Mutating a minibinder against a Thermomicrobia inorganic diphosphatase

The binder covers a mixed surface on the inorganic diphosphatase from Thermomicrobia: acidic residues on strands and loops lie beside a stretch rich in aromatic rings and prolines, with a few basic side chains among them.

Target sequence: MMIIDAVIEDPKGATCRHYLDRRTGEWHAVPYPFTVDPWPANYGFLPGTHNPADDDELDVIVLAREPLATGTQLPVRPVALLRLADGDHKILAVAAGDPVYGGIAALDDVPAADLIAIEQWFPEKGRFLGWEDAARAEALITRAGAEDQARAGDTALP

The starting design is an 88-residue minibinder: MSSSKNKNVRKGFPPSPMALELMDEILEKYKELSGDEEKAEKVKEAFENGNMEDAIDVIFELAEAVKEKGLYEELKDELKELWFLIVY

Co-folded model of the target and the binder:
């Protein structure tokens, strides 16, 4: 079973987007330009990964009993891959050691209510393609980790 | 060269093909319903050529224009979808 670090951007229940300014290390909050339902899980990224398609880290959705504050770093276990039509697939993970979710290791064990809430929160039209299992999620993470290591070898641009 | 701000914030750019298609759909409806072709063309150019912060600003600008024209109920779902394609 894979355990990796995640960094939280948007806590469960958030109604705005948080992003990290890499230059300053500061977090910024950006309100939505419209009314949106609160985010049903914690959202963030996996440090030490690189997706060449968008030149950024892999995104992760983290299940935990409590909202996880912006900037929290924690160990997570990948349990599924959320496929999206735009190719920007998301890792679904559980917070390791969490009293509610920490024992979940496979997609089939994730509460159906959590899966439904996540897929319905994304706009319905053309984005959600389905869930894939933990093995697929782990394979993507491993590939993205290798991409990050290769990119780090090329970092000396003026 | 890409905008230096794309490398300073998490979330890569340019917008995905799906985001570009959706913006085009939104702007066609906006033009048809409002008649404001000049705003639509300026928004399209800024969206296609900007970084993530520019795209955020452009979506806010478009959302305000949509509200000003009384078109929010017609376009809010597509604007929400576009926002999510950009920031998530």

All structures and binding outcomes here are computed, describing how good an interface is predicted to be, and none has been checked by experiment. Each mutant is made from the best design so far and compared with it, and its mutations are carried forward only if predicted binding improves.

1. What does F60R+Y72W do in binder helices 3 and 4? Prediction: binding is essentially unchanged. Binder F60 lies against target V30, P31, Y32 and P33, whereas arginine touches P33 and hydrogen-bonds to the P31 backbone. Tryptophan at 72 still meets target F34 but lacks the tyrosine's bond to the T35 backbone. Gains and losses may cancel.

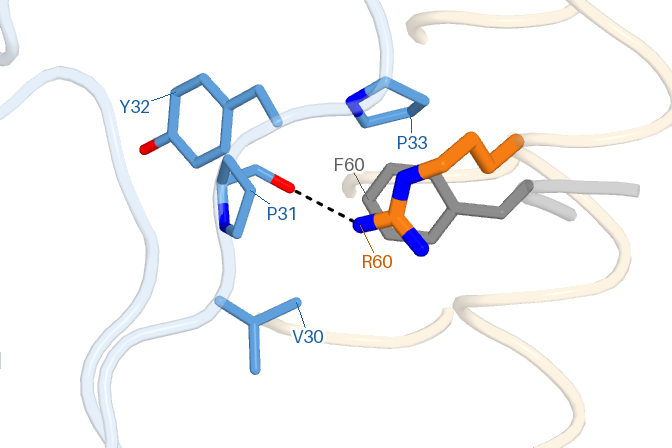
F60R is shown with the old side chain gray, the new one orange, and target V30, P31, Y32 and P33 blue. Here and below, any dashes link polar atoms that lie close in one sampled model; the text follows the consensus of the predictions, so the two can differ.

2. How does M18R+Y88S, in helix 1 and at the binder's C-terminus, fare? Prediction: this mutant binds worse. Beforehand, M18 rests on target A85 and D86, while Y88 nestles among target R17, Y32, Y43 and W121. The mutant cannot be placed reliably, so its contacts are unknown, and neither mutation can be singled out.

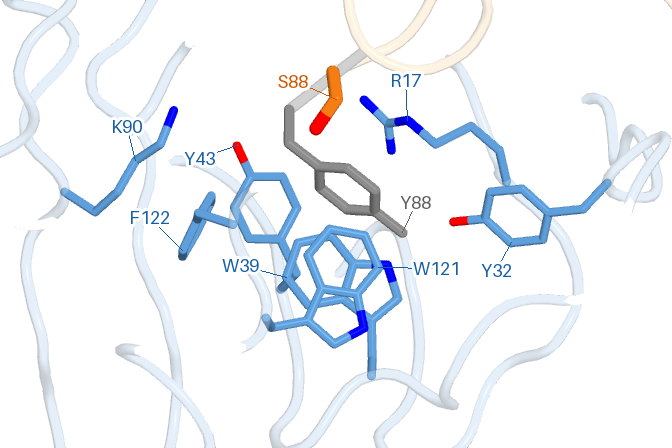
Y88S is shown with target R17, Y32, Y43 and W121.

3. What happens with Y88E alone? Prediction: binding stays about the same. The binder shifts, and glutamate trades the ring's packing for a salt bridge with target R17, while its backbone still bonds to target Y43 and K90. The charge pair plausibly compensates for the missing ring.

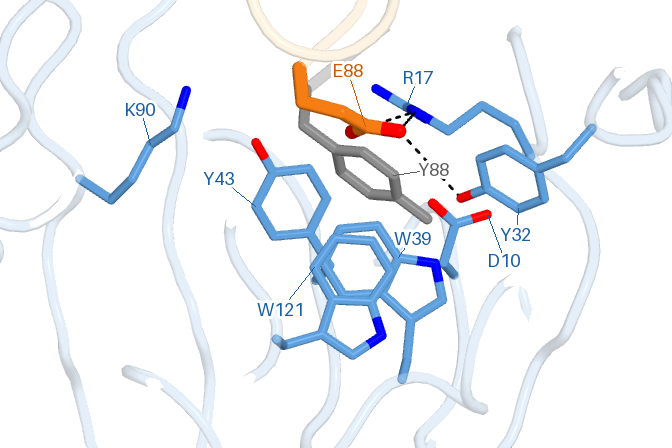
Y88E appears beside target R17, Y43 and K90.

4. What follows from W83L+Y88A, in helix 4 and the terminal residue? Prediction: there is no clear change in binding. Leucine keeps the tryptophan's contacts with target Y32 and F34 but not V30 and P33. Alanine retains the backbone bonds and touches target W121 and F122. In the shifted pose, binder M52, E53 and I56 reach target R17, Y19 and V30 respectively, perhaps offsetting the smaller side chains.

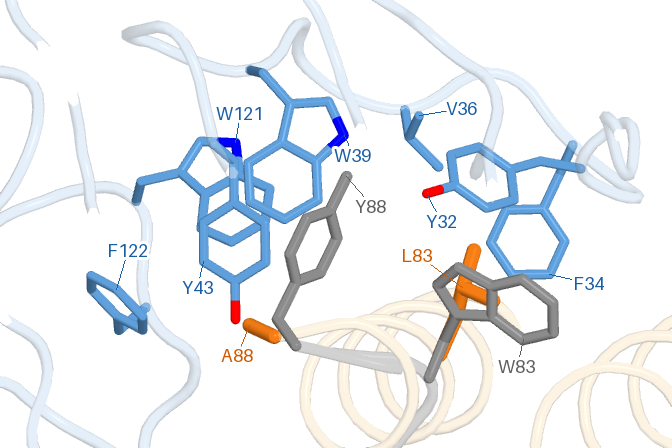
W83L+Y88A is drawn with target Y32, F34, W121 and F122.

5. Does I59E in helix 3 make a difference? Prediction: binding is about level. Isoleucine only grazes target P33, and glutamate likewise skims P33 and F34. A position this peripheral can probably accept a charge because it stays largely outside the interface.

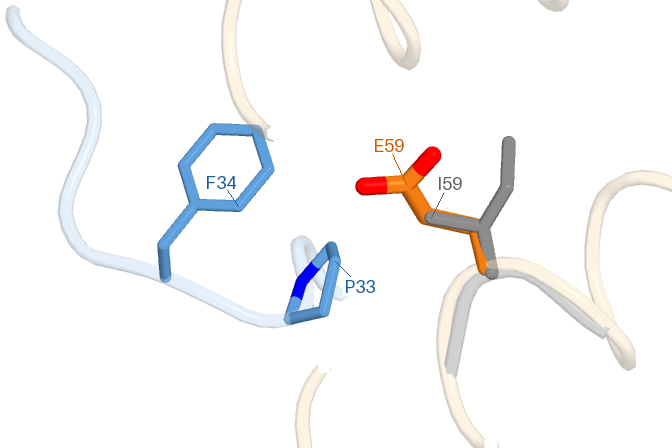
I59E is shown near target P33 and F34.

6. How does F60M+Y88F compare? Prediction: binding is reduced. Methionine reaches only P33 of the target loop that F60 covers. Phenylalanine at 88 still sits among target R17, Y43 and W121, but has no hydroxyl, and the hydrogen bonds to D10 and Y32 disappear as the binder shifts. Either loss could contribute.

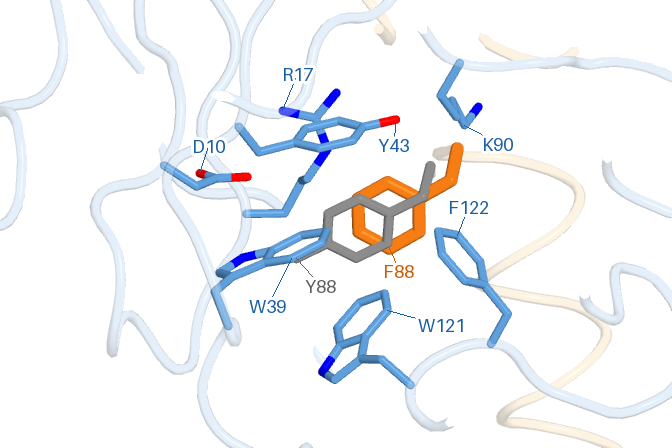
Y88F is drawn among target D10, R17, Y43 and W121.

7. What is the effect of F13E+Y72E, in the binder's N-terminal loop and helix 4? Prediction: the pair binds worse. Neither residue at 13 holds a steady contact, while glutamate at 72 gives up the tyrosine's packing against target F34 and its bond to the T35 backbone. The binder also moves. A carboxylate is probably a poor partner for target F34, though Y72E is not tested alone.

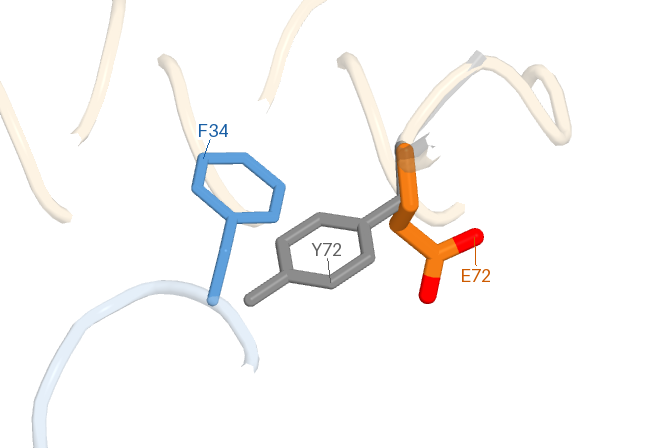
Y72E is shown by target F34, with the old binder laid onto the new pose.

8. What about R10H+Y88M, near opposite ends of the binder? Prediction: binding is reduced. Binder R10 forms salt bridges with target E9, D56 and D59, whereas the shorter, mostly neutral histidine finds no lasting partner in the shifted pose. Methionine at 88 keeps the backbone bonds and some packing. Leaving the acidic cluster unpaired is a likely cost, but the two effects cannot be separated.

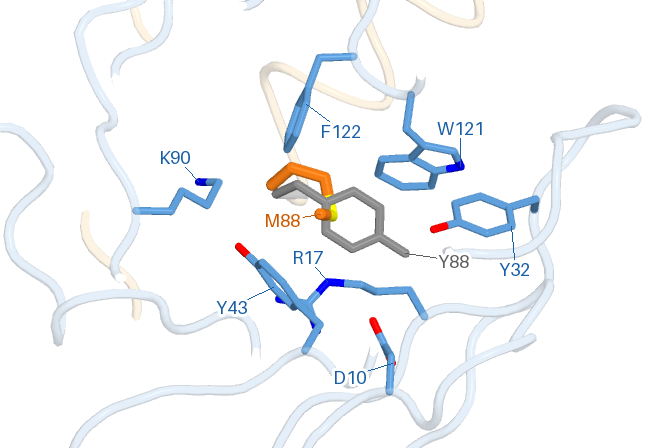
Y88M appears with target Y43, K90 and W121.

9. What does K5N+K7H do in the N-terminal loop? Prediction: binding is improved, and this becomes the best design so far. Binder K5 has no stable contact and K7 merely brushes target R22 and D55. Neither replacement engages the target steadily, so direct contacts do not explain the gain. Binder F13 now settles against target A53, D54 and D55, suggesting a rearranged loop.

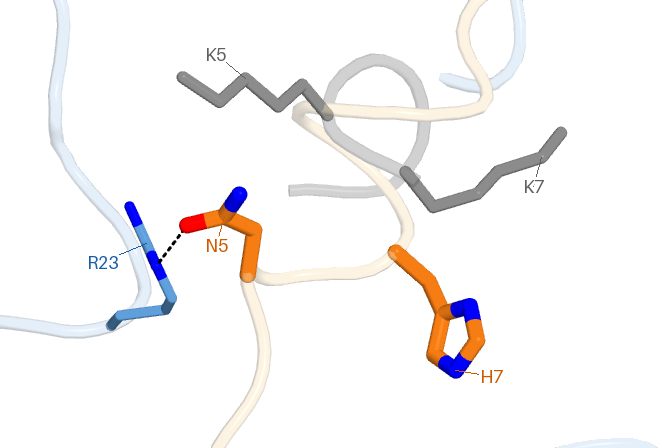
K5N+K7H is shown near target R23, with the old binder laid onto the new pose.

10. How does F84N+L85I in helix 4 fare? Prediction: it binds worse. Binder F84 spreads over target V36 and W121 through E124. Asparagine replaces that packing with hydrogen bonds to the target's W121 backbone and R127. Isoleucine at 85 keeps target R127 but loses E124, and the pose changes. The new polar bonds seem a poor substitute for covering a largely nonpolar patch.

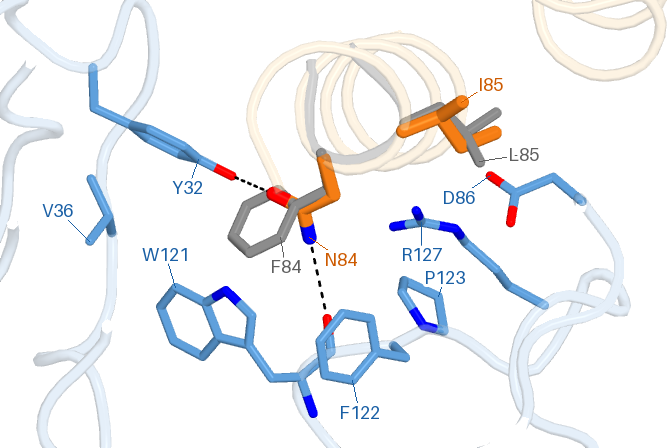
F84N+L85I is drawn with target V36, W121, P123 and R127.

11. What happens when the N-terminal loop carries F13R? Prediction: binding improves, and the mutation is kept. Phenylalanine touches target A53, D54 and D55, and arginine only D54. However, binder H7 and N8 gain backbone hydrogen bonds to target R22, as does binder R10 to target L20. A positive side chain probably suits these acidic surroundings and may help the loop align with the target strand.

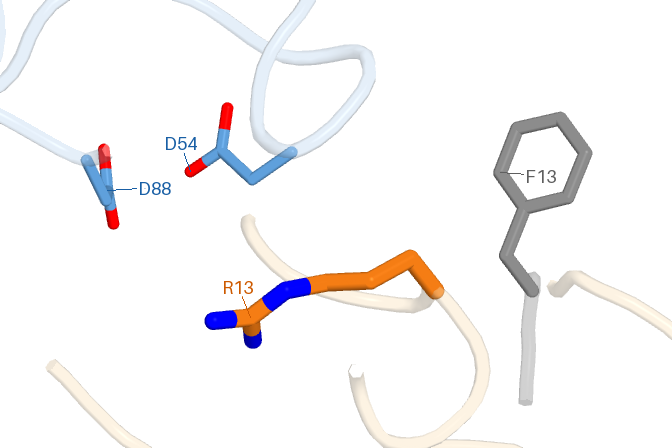
F13R is shown with target D54 and D88, the old binder laid onto the new pose.

12. What comes of W83G+L85N in helix 4? Prediction: binding is greatly reduced. In the best design so far, W83 covers target V30, Y32, P33 and F34, and L85 meets target D86 and R127. No trustworthy pose emerges for the mutant. Both mutations remove nonpolar surface, and glycine may also loosen the helix, unlike the leucine tolerated at 83 in mutant 4.

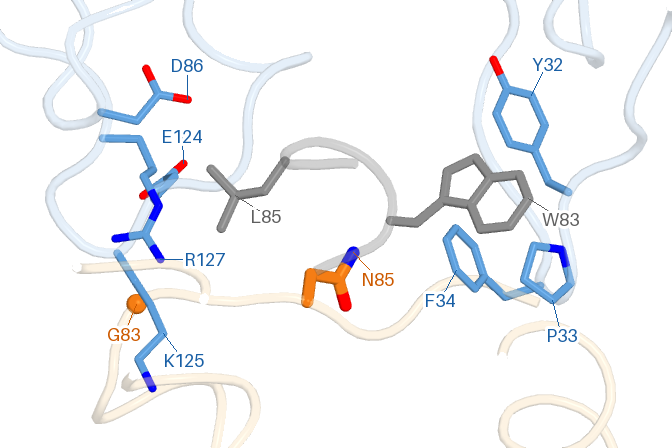
W83G+L85N is laid onto the earlier design's pose beside target Y32, F34, D86 and R127.

13. How does L22W+Y88E, in helix 1 and at the C-terminus, compare? Prediction: this mutant binds far worse. Binder L22 hardly reaches target R127, while tryptophan leans on target K125. Glutamate at 88 again swaps the tyrosine's packing for a salt bridge to target R17, but the binder shifts and its loop loses the backbone bonds to target R22. Since Y88E is tolerated in mutant 3, the cost may come from the tryptophan, the combination or the altered parent design.

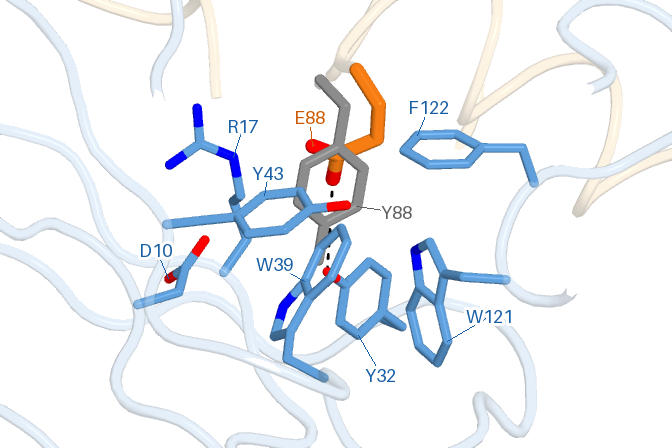
Y88E is drawn with target R17, Y32 and W39.

14. What does N8Q+F84L do, in the loop and helix 4? Prediction: binding is reduced. Glutamine preserves the backbone bond to target R22 but loses contact with R23. Leucine reaches only target W121, where phenylalanine also covers F122 and P123. Together with mutant 10, this suggests that position 84 needs breadth as well as hydrophobicity, although neither mutant isolates it.

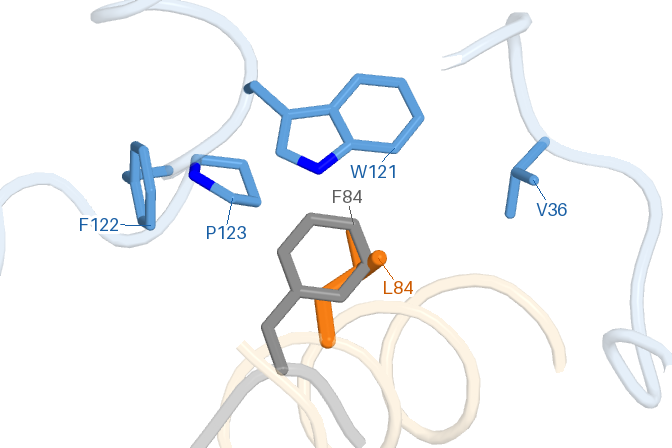
F84L appears beside target V36, W121, F122 and P123.

15. What is the result of R10E+Y88E? Prediction: binding falls sharply. Binder R10 pairs with target E9, E57 and D59, and Y88 lies against target R17, Y43 and W121. The mutant's placement is too uncertain to give new contacts. Glutamate at 10 would probably be repelled by the acidic cluster, though Y88E may add to the damage.

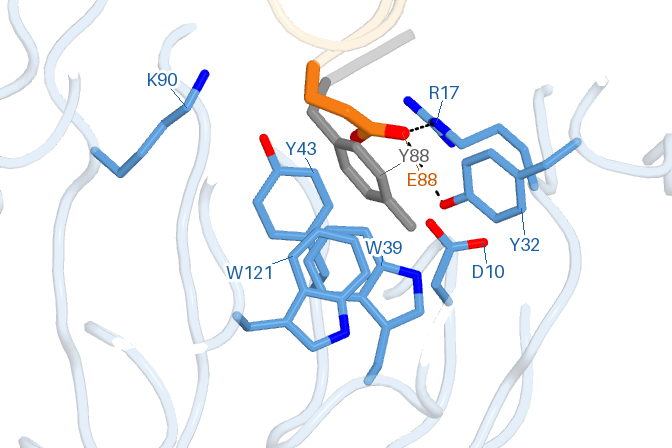
Y88E is shown among target R17, Y32, Y43 and W121.

16. How does N8D+E53L, in the loop and helix 3, fare? Prediction: it binds better, and both mutations are carried forward. Aspartate keeps the asparagine's contacts with target R22 and R23, whose positive charges may favor it. Leucine gives up the glutamate's hydrogen bond to target Y19 but offers that ring a nonpolar neighbor. Binder R13 also gains a salt bridge to target D54. Either mutation could be responsible.

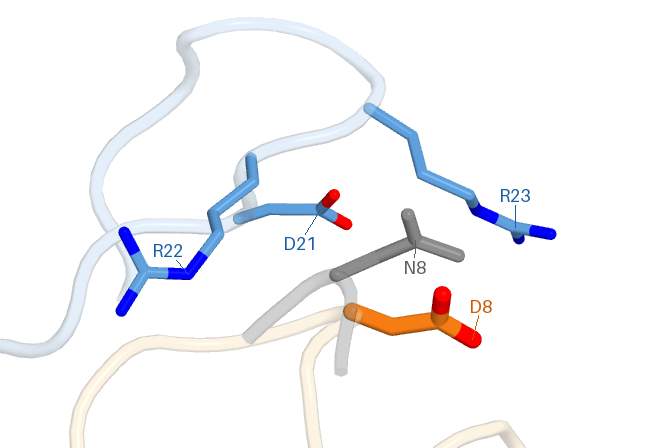
N8D is drawn with target D21, R22 and R23.

17. What follows from D8E+E81R, in the loop and helix 4? Prediction: binding is reduced. Position 8 keeps its contacts, and arginine at 81 turns a like-charge approach to target E124 into a salt bridge, so the local contacts do not explain the result. The cost may lie elsewhere: binder R13 loses its salt bridge to target D54, and binder R10 its packing against target L20.

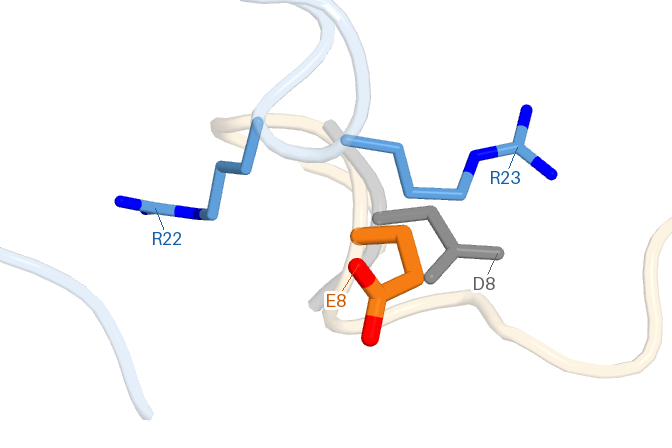
D8E is shown next to target R22 and R23.

18. What does M52F+Y88F do, in helix 3 and at the C-terminus? Prediction: the mutant binds much worse. Both residues at 52 touch target Y19. Phenylalanine at 88 adds packing against target W39 and F122 but loses the hydrogen bond to Y32. That loss echoes mutant 6, yet mutants 3 and 4 manage without the hydroxyl, and the contacts do not account for so large a drop.

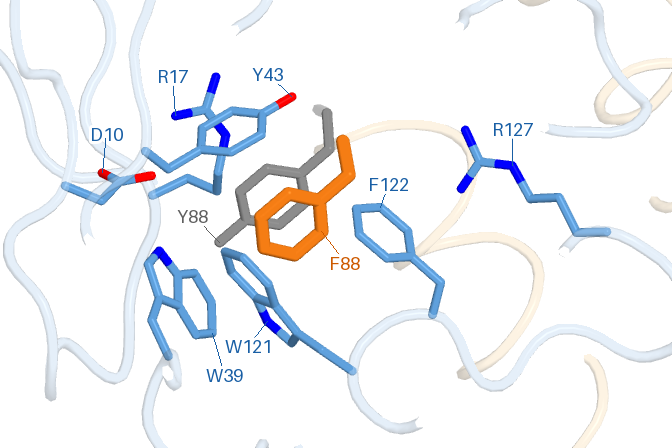
Y88F appears with target R17, W39, Y43, W121 and F122.

The best design overall is mutant 16, which carries K5N+K7H+N8D+F13R+E53L and is predicted to bind far better than the start, with a confidently modelled interface.

Final sequence: MSSSNNHDVRKGRPPSPMALELMDEILEKYKELSGDEEKAEKVKEAFENGNMLDAIDVIFELAEAVKEKGLYEELKDELKELWFLIVY

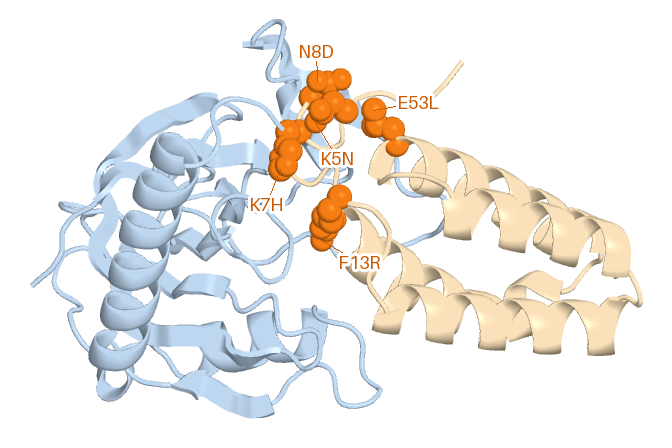
The final complex shows the target in pale blue and the binder in pale orange, with side chains that differ from the start as orange spheres.

The predictions favor a binder loop that complements the target's charges. That means arginine at 10 for target E9, D56, E57 and D59, and arginine at 13 for target D54 and D88, with the unmutated binder K11 alongside. Of the retained mutations, only F13R is tested alone. Backbone bonds from binder positions 7, 8 and 10 to target L20 and R22 accompany the improvement, and the best design places aspartate at 8 beside target R22 and R23.

On the helices, the predictions favor nonpolar coverage: leucine at 53 against target Y19, large side chains at 60, 72 and 83 over target V30 through F34, and phenylalanine at 84 on target W121 and P123. Position 88 bonds through its backbone to target Y43 and K90. Tyrosine is the safest choice there, although glutamate and alanine are tolerated in mutants of the starting design. The changes to avoid, all inferred from paired mutations, are removing or reversing the charge at 10, putting an acid at 72 or glycine at 83, and shrinking the side chain at 84.